Engineer: The target is an HPr domain-containing protein from Oscillospiraceae.

Target sequence: MRKEDIPKGIITNMIKAYIRINDLNDIKTLHEAALSCKYDLVVQSVTKILNPKSLMGIFGLGTKKTVSLVAKYDDKRDFLEKFGDLIST

Starting antibody Fv, numbered sequentially along each chain: VH: QVQLVQSGAEVKKPGASVKVSCKAFGYTFTDQQIHWVRQAPGQGLEWVGWIWPRFDVANYAQKFQGRVTMTRDTSISTAYMELSRLRSDDTAVYYCARRDSKIRVLDIWGQGTMVTVSS VL: DIQMTQSPSSVSASVGDRVTIACRASESVSSSVNWYQQRPGKAPQLLIYAASNLASGVPSRFSGSGSGTDFTLTINSLQPEDFATYYCQQNFTSPWTFGGGTKLEIK

Structure prediction before any mutation:
Amino acid sequence: MRKEDIPKGIITNMIKAYIRINDLNDIKTLHEAALSCKYDLVVQSVTKILNPKSLMGIFGLGTKKTVSLVAKYDDKRDFLEKFGDLIST
Amino acid sequence: QVQLVQSGAEVKKPGASVKVSCKAFGYTFTDQQIHWVRQAPGQGLEWVGWIWPRFDVANYAQKFQGRVTMTRDTSISTAYMELSRLRSDDTAVYYCARRDSKIRVLDIWGQGTMVTVSS
Amino acid sequence: DIQMTQSPSSVSASVGDRVTIACRASESVSSSVNWYQQRPGKAPQLLIYAASNLASGVPSRFSGSGSGTDFTLTINSLQPEDFATYYCQQNFTSPWTFGGGTKLEIK
Repeated sequence: MRKEDIPKGIITNMIKAYIRINDLNDIKTLHEAALSCKYDLVVQSVTKILNPKSLMGIFGLGTKKTVSLVAKYDDKRDFLEKFGDLIST
Repeated sequence: QVQLVQSGAEVKKPGASVKVSCKAFGYTFTDQQIHWVRQAPGQGLEWVGWIWPRFDVANYAQKFQGRVTMTRDTSISTAYMELSRLRSDDTAVYYCARRDSKIRVLDIWGQGTMVTVSS
Repeated sequence: DIQMTQSPSSVSASVGDRVTIACRASESVSSSVNWYQQRPGKAPQLLIYAASNLASGVPSRFSGSGSGTDFTLTINSLQPEDFATYYCQQNFTSPWTFGGGTKLEIK
């Protein structure tokens, strides 16, 4: 979604992090962590926007790449608890 | 080889504070969360919270919010849990445990620190 | 908070027996259930993680199964050293919660 598509006066609480997916175990980790979230999540790659709560969707992500994980929420502690092991440095 | 070594037993009066240490050996301290779990005598296990040394971020169970502080000193690979305004029902063995980043569970536990709160 | 209900609270069994311990979560935890063994006077030790994976060094007589809300730990051919308290625990979401424990006594 482009910033211009967001109505003026609405504050969007989001956390964005780059995560590294090296193998299928990392995909499983991402999926399991996403299932535990009460908030909306999106995985963004160059060519795809995926729902990490959908196992079939997330398998299409592939491996050996860095992608964006976006959470529509601002609880940094919960986000780190769930996804911190995947965060790219 | 991997181990967590905790500070010794403490006897405290109600209203005091206690600070328990947990020194890590045999792994990269900053990469793994340290969790704290307590066990009152004859009772089950109760999760207190975690600290992630890499990020210097801690998260506490609601029951302990406002009374517990978790910190770390990365230069000596040591995590700390401080519990304030102690009362008799805080009497318990306090464990630190490492959450392994690969399997994401508490795989290595310290030996425990007995904290006794009595008049 | 996700409540973990463990049953039975205690069991008495003989060496060589098969023992099954149940754990039920108050809502789905996928496969994010772990089992710990605690011998008297000792720290808990990881036994099973992610419902069914044996931790390193754990004898093959231990096994775990389940997903969603219902989980089991099974001990085949019970040995004297298995006298301990067993805890299930969910790490699906914060706060992490433990079952109430199952004390296994050797008859």

Analyst: All structures and binding effects discussed here are computed predictions, not measurements.

Engineer: What does light-chain T93R, in CDR-L3, do?

Analyst: The modelled interface improves, and this variant becomes the baseline. The threonine hydrogen-bonds to target K82. Arginine gives that up, bonding instead to the backbone of target S36 and lying against target K38. Light-chain S32 and F92 also pick up contacts with target E32. The longer reach seems to outweigh the cost of placing a positive charge beside a lysine.

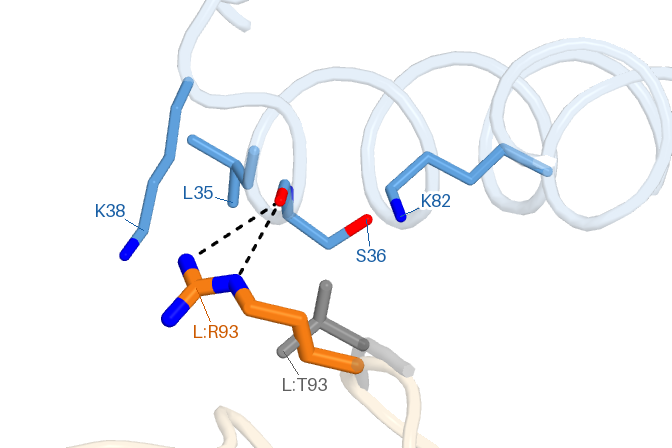
Light-chain T93R near target L35, S36, K38 and K82, with the old side chain gray, the new one orange and target residues blue. These views use one predicted model apiece and draw its polar contacts as dashes; the description keeps to bonds found in a majority of the models.

Engineer: How about heavy-chain W52Y in CDR-H2 with light-chain W96Y in CDR-L3?

Analyst: The modelled interface holds about level, so neither is kept. Heavy-chain W52 rests against target L80, G84 and D85. Tyrosine stays against G84 and hydrogen-bonds to both the backbone and side chain of D85. Light-chain W96 only grazes target E81, whereas tyrosine sits against it and forms a hydrogen bond. Heavy-chain Q33, R54 and F55 gain contacts too, so the contacts alone do not explain the lack of progress.

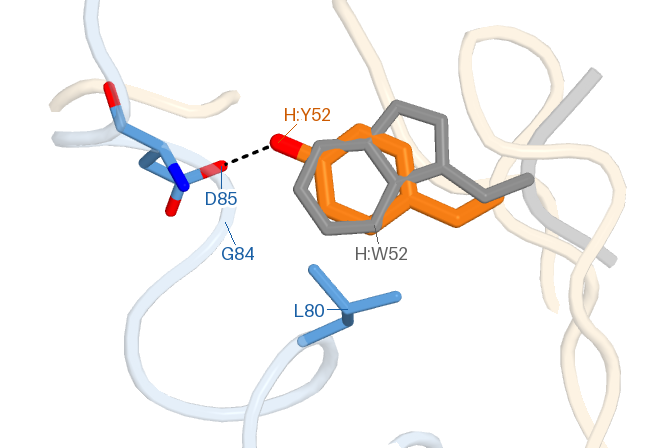
Heavy-chain W52Y beside target L80, G84 and D85.

Engineer: And heavy-chain S101H, in CDR-H3?

Analyst: There is no real change in the modelled interface, and the serine stays. Both side chains merely brush target D85, so the larger ring apparently adds nothing useful. Heavy-chain V57 loses its contact with target R77, at no evident cost.

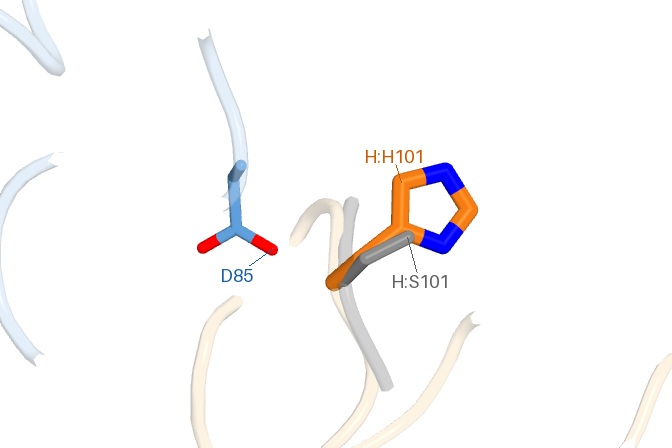
Heavy-chain S101H beside target D85.

Engineer: What happens with heavy-chain W52Y/V105A?

Analyst: This pair improves the modelled interface, and both substitutions join the baseline. The tyrosine again lies against target G84 and hydrogen-bonds to D85. Heavy-chain Q33 gains a bond to the target backbone at E81, and heavy-chain R54 does so at I87 and S88, while light-chain F92 loses contact with target E32.

Heavy-chain position 105, in CDR-H3, has no stable contact as either valine or alanine, so any effect there is probably indirect, perhaps through loop shape. Tyrosine's polar tip plausibly suits the aspartate, but neither substitution appears alone, so the credit belongs to the pair.

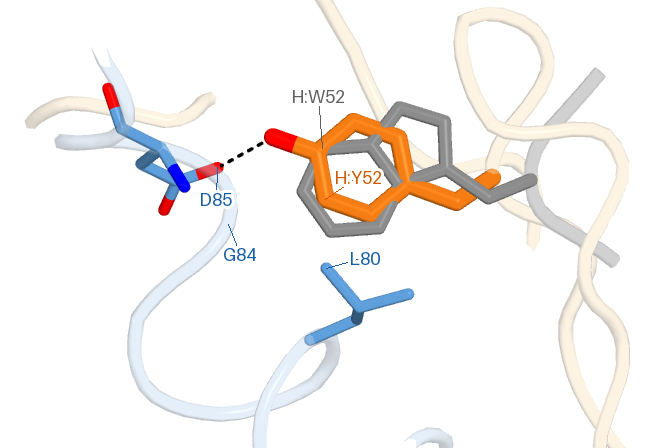
Heavy-chain W52Y with target L80, G84 and D85.

Engineer: What about heavy-chain V57A/N59R, both in CDR-H2?

Analyst: Again the modelled interface improves, and the pair is carried forward. The valine touches target R77 and L80, while alanine only skims L80. Arginine keeps the asparagine's contact with target R77, extends along D78 and forms salt bridges with D78 and E81, although it also approaches the positive K82. New hydrogen bonds link heavy-chain Y52 to the target G84 backbone, the light-chain S31 backbone to target E32, and light-chain S94 to target E81.

Matching the acidic patch is a likely reason for the gain, and alanine may make room for it, but their contributions are not separated.

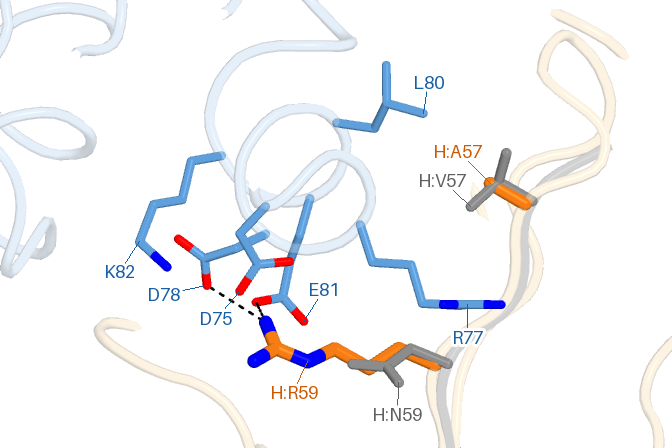
Heavy-chain V57A/N59R among target D75, R77, D78, L80, E81 and K82.

Engineer: In the same loop, how does heavy-chain W50R/Y52K fare?

Analyst: The modelled interface deteriorates sharply, and the baseline stands. In the baseline, heavy-chain W50 lies against target E81 and hydrogen-bonds to it, while heavy-chain Y52 engages target G84 and D85. The variant cannot be placed reliably on the target, so its contacts are unknown. Positive charges might look suitable near these acids, but flexible side chains probably cannot replace the shape and packing of the rings.

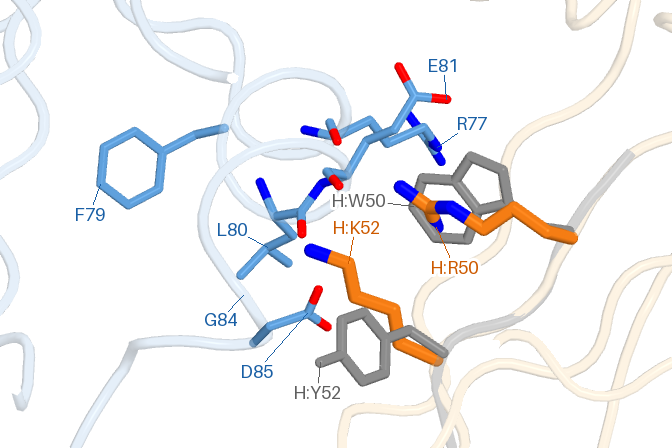
Heavy-chain W50R/Y52K laid onto the baseline pose, near target L80, E81, G84 and D85.

Engineer: What does light-chain W96R do?

Analyst: It makes the modelled interface deteriorate greatly and is dropped. The tryptophan has only a glancing contact with target E81. Arginine forms a salt bridge with target D85, but with the antibody in a different pose. Since tyrosine is tolerated here in an earlier paired variant, an aromatic ring may support the binding site's shape even when it makes little direct contact.

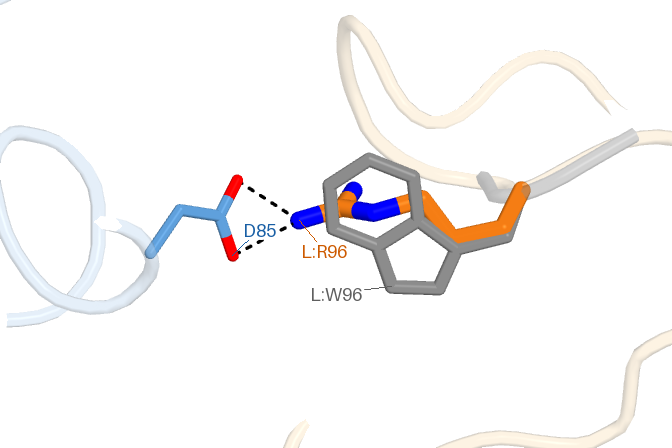
Light-chain W96R and target D85, with the baseline antibody laid onto the variant's pose.

Engineer: And heavy-chain A58I, in CDR-H2?

Analyst: The modelled interface deteriorates, so alanine remains. Its backbone hydrogen-bonds to target R77. Isoleucine loses that bond and makes only faint contact with target R2 and R77. The bond from heavy-chain Y52 to the target G84 backbone also disappears. Heavy-chain R59 is no longer close to the like charge of target K82, but that evidently does not compensate. A bulky, branched side chain may keep the loop from settling against the target.

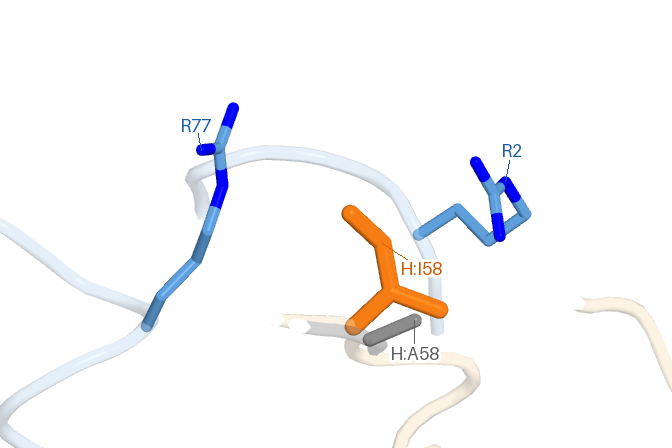
Heavy-chain A58I near target R2 and R77.

Engineer: How about heavy-chain Y52T together with light-chain S30E, in CDR-L1?

Analyst: A large deterioration of the modelled interface follows, and neither is kept. Threonine lacks the tyrosine's hydrogen bonds to target G84 and D85 and, in a different pose, just grazes target L80, I87 and T89. Light-chain S30 bonds to target E32, whereas the glutamate bonds to target N25. Losing the ring could be responsible, as could bringing a negative charge toward E32.

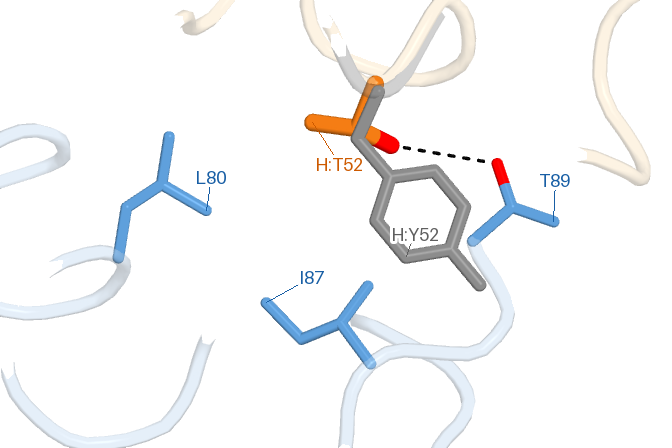
Heavy-chain Y52T near target L80, I87 and T89, with the baseline antibody laid onto the variant's pose.

Engineer: What comes of light-chain S32N, also in CDR-L1?

Analyst: The modelled interface deteriorates severely, and serine is retained. It hydrogen-bonds to target E32, while asparagine hardly reaches target N25. The pose shifts, and the light-chain S31 backbone loses its own bond to target E32, although heavy-chain R59 gains packing against target E81. Both side chains are polar, so serine's small size is probably what lets this loop fit.

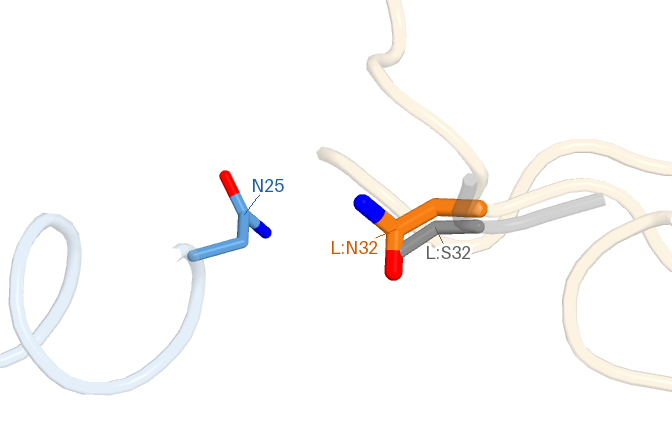
Light-chain S32N near target N25, with the baseline antibody laid onto the variant's pose.

Engineer: What about heavy-chain R104K, in CDR-H3?

Analyst: With lysine the modelled interface deteriorates, so arginine stays. Both touch target T29 and form a salt bridge with target D85, but only arginine hydrogen-bonds to the target K82 backbone. The light-chain S31 bond to target E32 is lost as well. Charge alone appears insufficient here, where arginine's broad tip can serve several partners.

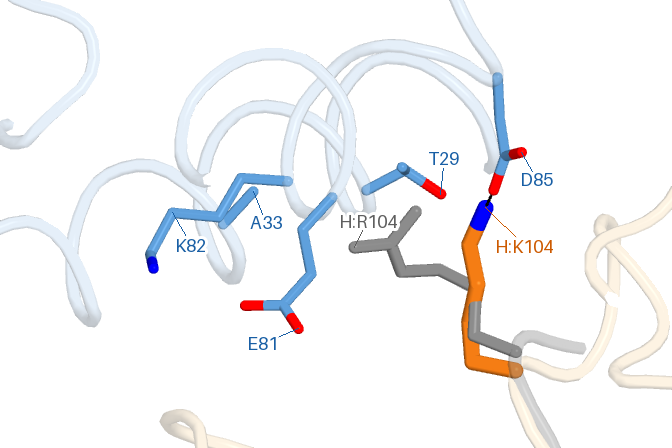
Heavy-chain R104K among target T29, A33, E81, K82 and D85.

Engineer: And light-chain F92W/R93Y, in CDR-L3?

Analyst: The modelled interface is essentially unchanged, and the baseline is kept. Tryptophan covers target L35 and S36 as phenylalanine does and reaches E32, but the backbone hydrogen bond to S36 is gone. Tyrosine still lies against target K38, shedding both arginine's charge repulsion and its bond to the S36 backbone. Light-chain S31 and S32 lose their bonds to target E32, and light-chain S94 its bond to target E81. Broader packing and less repulsion may offset these losses.

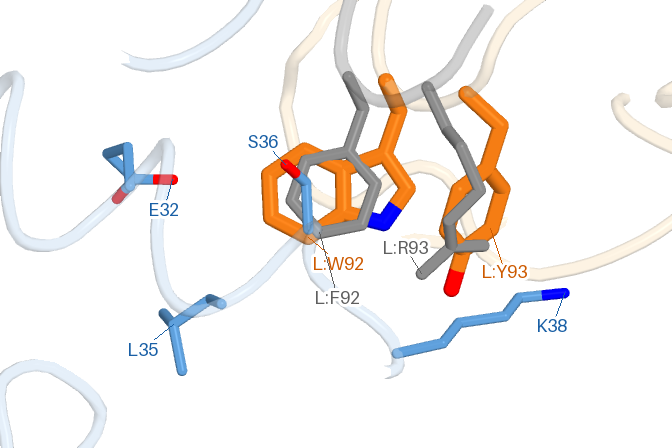
Light-chain F92W/R93Y beside target E32, L35, S36 and K38.

Engineer: How does heavy-chain W50V turn out?

Analyst: The modelled interface deteriorates markedly, and the substitution is discarded. Tryptophan both packs against target E81 and hydrogen-bonds to it. Valine makes no lasting contact, and the antibody adopts another pose. This single substitution suggests that the large ring helps set the binding orientation.

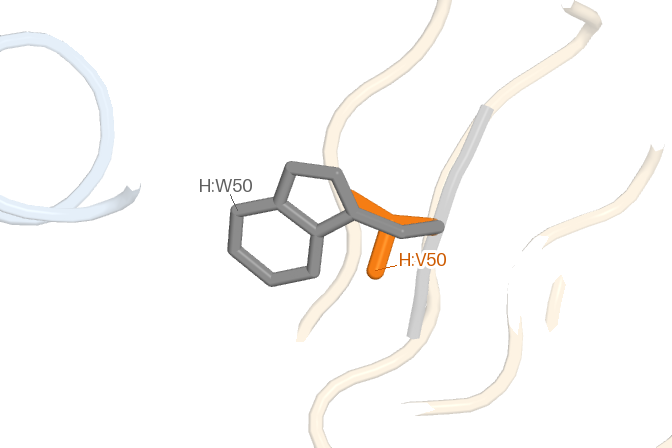
Heavy-chain W50V, with the baseline antibody laid onto the variant's pose.

Engineer: What does heavy-chain S101Q/K102N do in CDR-H3?

Analyst: It brings a steep deterioration of the modelled interface, so neither is adopted. In the baseline, the serine sits against target D85 and the lysine forms a salt bridge with target D26. No dependable pose emerges for the variant. Neutral asparagine cannot make that salt bridge, and glutamine might crowd the loop. The earlier tolerance of histidine at heavy-chain 101 points toward the lost charge, but that result comes from a different baseline.

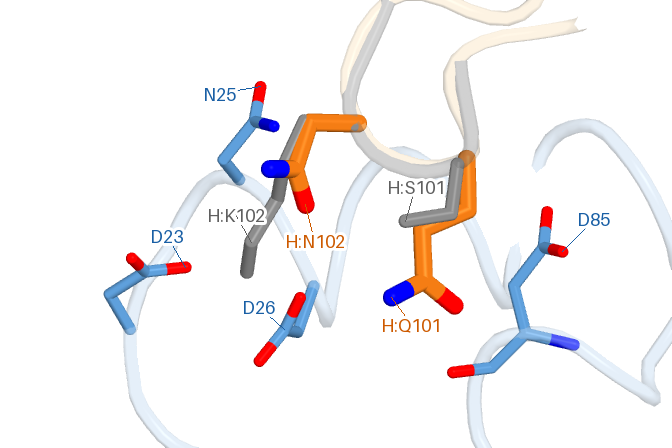
Heavy-chain S101Q/K102N laid onto the baseline pose, near target D23, N25, D26 and D85.

Engineer: And heavy-chain R59K?

Analyst: The modelled interface stays about the same, and arginine remains in the baseline. Lysine preserves the salt bridges with target D78 and E81, while resting against E81 instead of R77 and D78. In contrast to heavy-chain position 104, this site seems satisfied by either long, positive side chain.

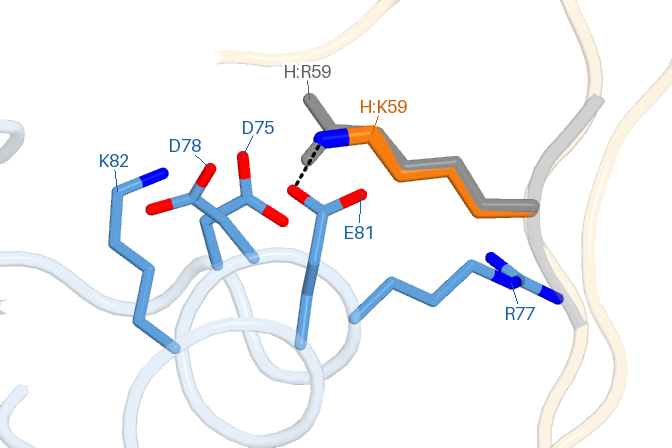
Heavy-chain R59K among target D75, R77, D78, E81 and K82.

Engineer: What happens with heavy-chain R59Y/R99D?

Analyst: The modelled interface deteriorates drastically, leaving the baseline as it is. Heavy-chain R59 pairs with target D78 and E81, and heavy-chain R99, in CDR-H3, with target D85. The variant's placement is too uncertain to assign contacts. Tyrosine removes a positive charge and aspartate reverses another, probably leaving a poor match to this acidic face, though the damage cannot be apportioned.

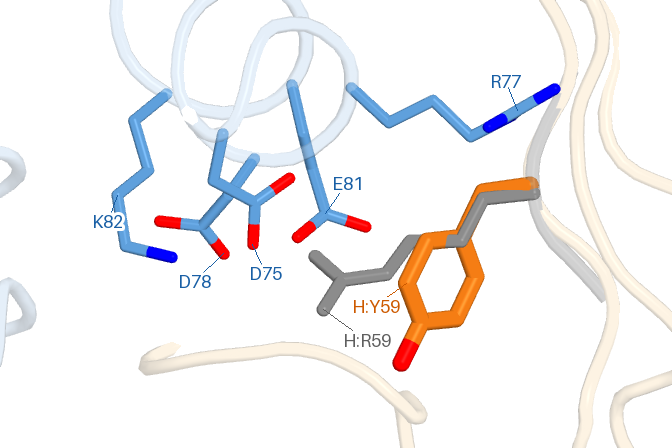
Heavy-chain R59Y laid onto the baseline pose, near target D75, R77, D78, E81 and K82.

Engineer: Which design is best overall?

Analyst: The one with heavy-chain W52Y/V57A/N59R/V105A and light-chain T93R. Its modelled interface is greatly improved over the start and is predicted with confidence.

Its sequence: VH: QVQLVQSGAEVKKPGASVKVSCKAFGYTFTDQQIHWVRQAPGQGLEWVGWIYPRFDAARYAQKFQGRVTMTRDTSISTAYMELSRLRSDDTAVYYCARRDSKIRALDIWGQGTMVTVSS VL: DIQMTQSPSSVSASVGDRVTIACRASESVSSSVNWYQQRPGKAPQLLIYAASNLASGVPSRFSGSGSGTDFTLTINSLQPEDFATYYCQQNFRSPWTFGGGTKLEIK

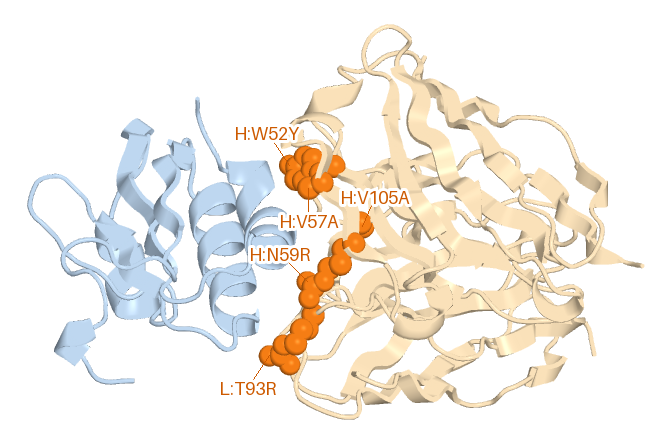
The whole final complex, with the target pale blue, the antibody pale orange and side chains that differ from the start as orange spheres.

Engineer: So what does this target want from a binder?

Analyst: The predictions favor aromatic rings and positive charges arranged against the target's acidic helices. On the heavy chain, that means W50 against target E81 and Y52 against target G84 and D85. Heavy-chain position 59 takes arginine or lysine for target D78 and E81, while position 104 prefers arginine for target D85 and the K82 backbone. Heavy-chain R99 and K102 pair with target D85 and D26 respectively and look worth keeping, though each is changed only alongside another substitution.

On the light chain, the predictions favor small serines around target E32, especially at position 32. Light-chain positions 92 and 93 suit large side chains that cover target L35, S36 and K38, and position 96 suits an aromatic ring.

They disfavor replacing the rings at heavy-chain 50 and 52 with small or charged residues, putting arginine at light-chain 96, adding bulk at heavy-chain 58 or light-chain 32, and removing the positive charges that face the target's acids.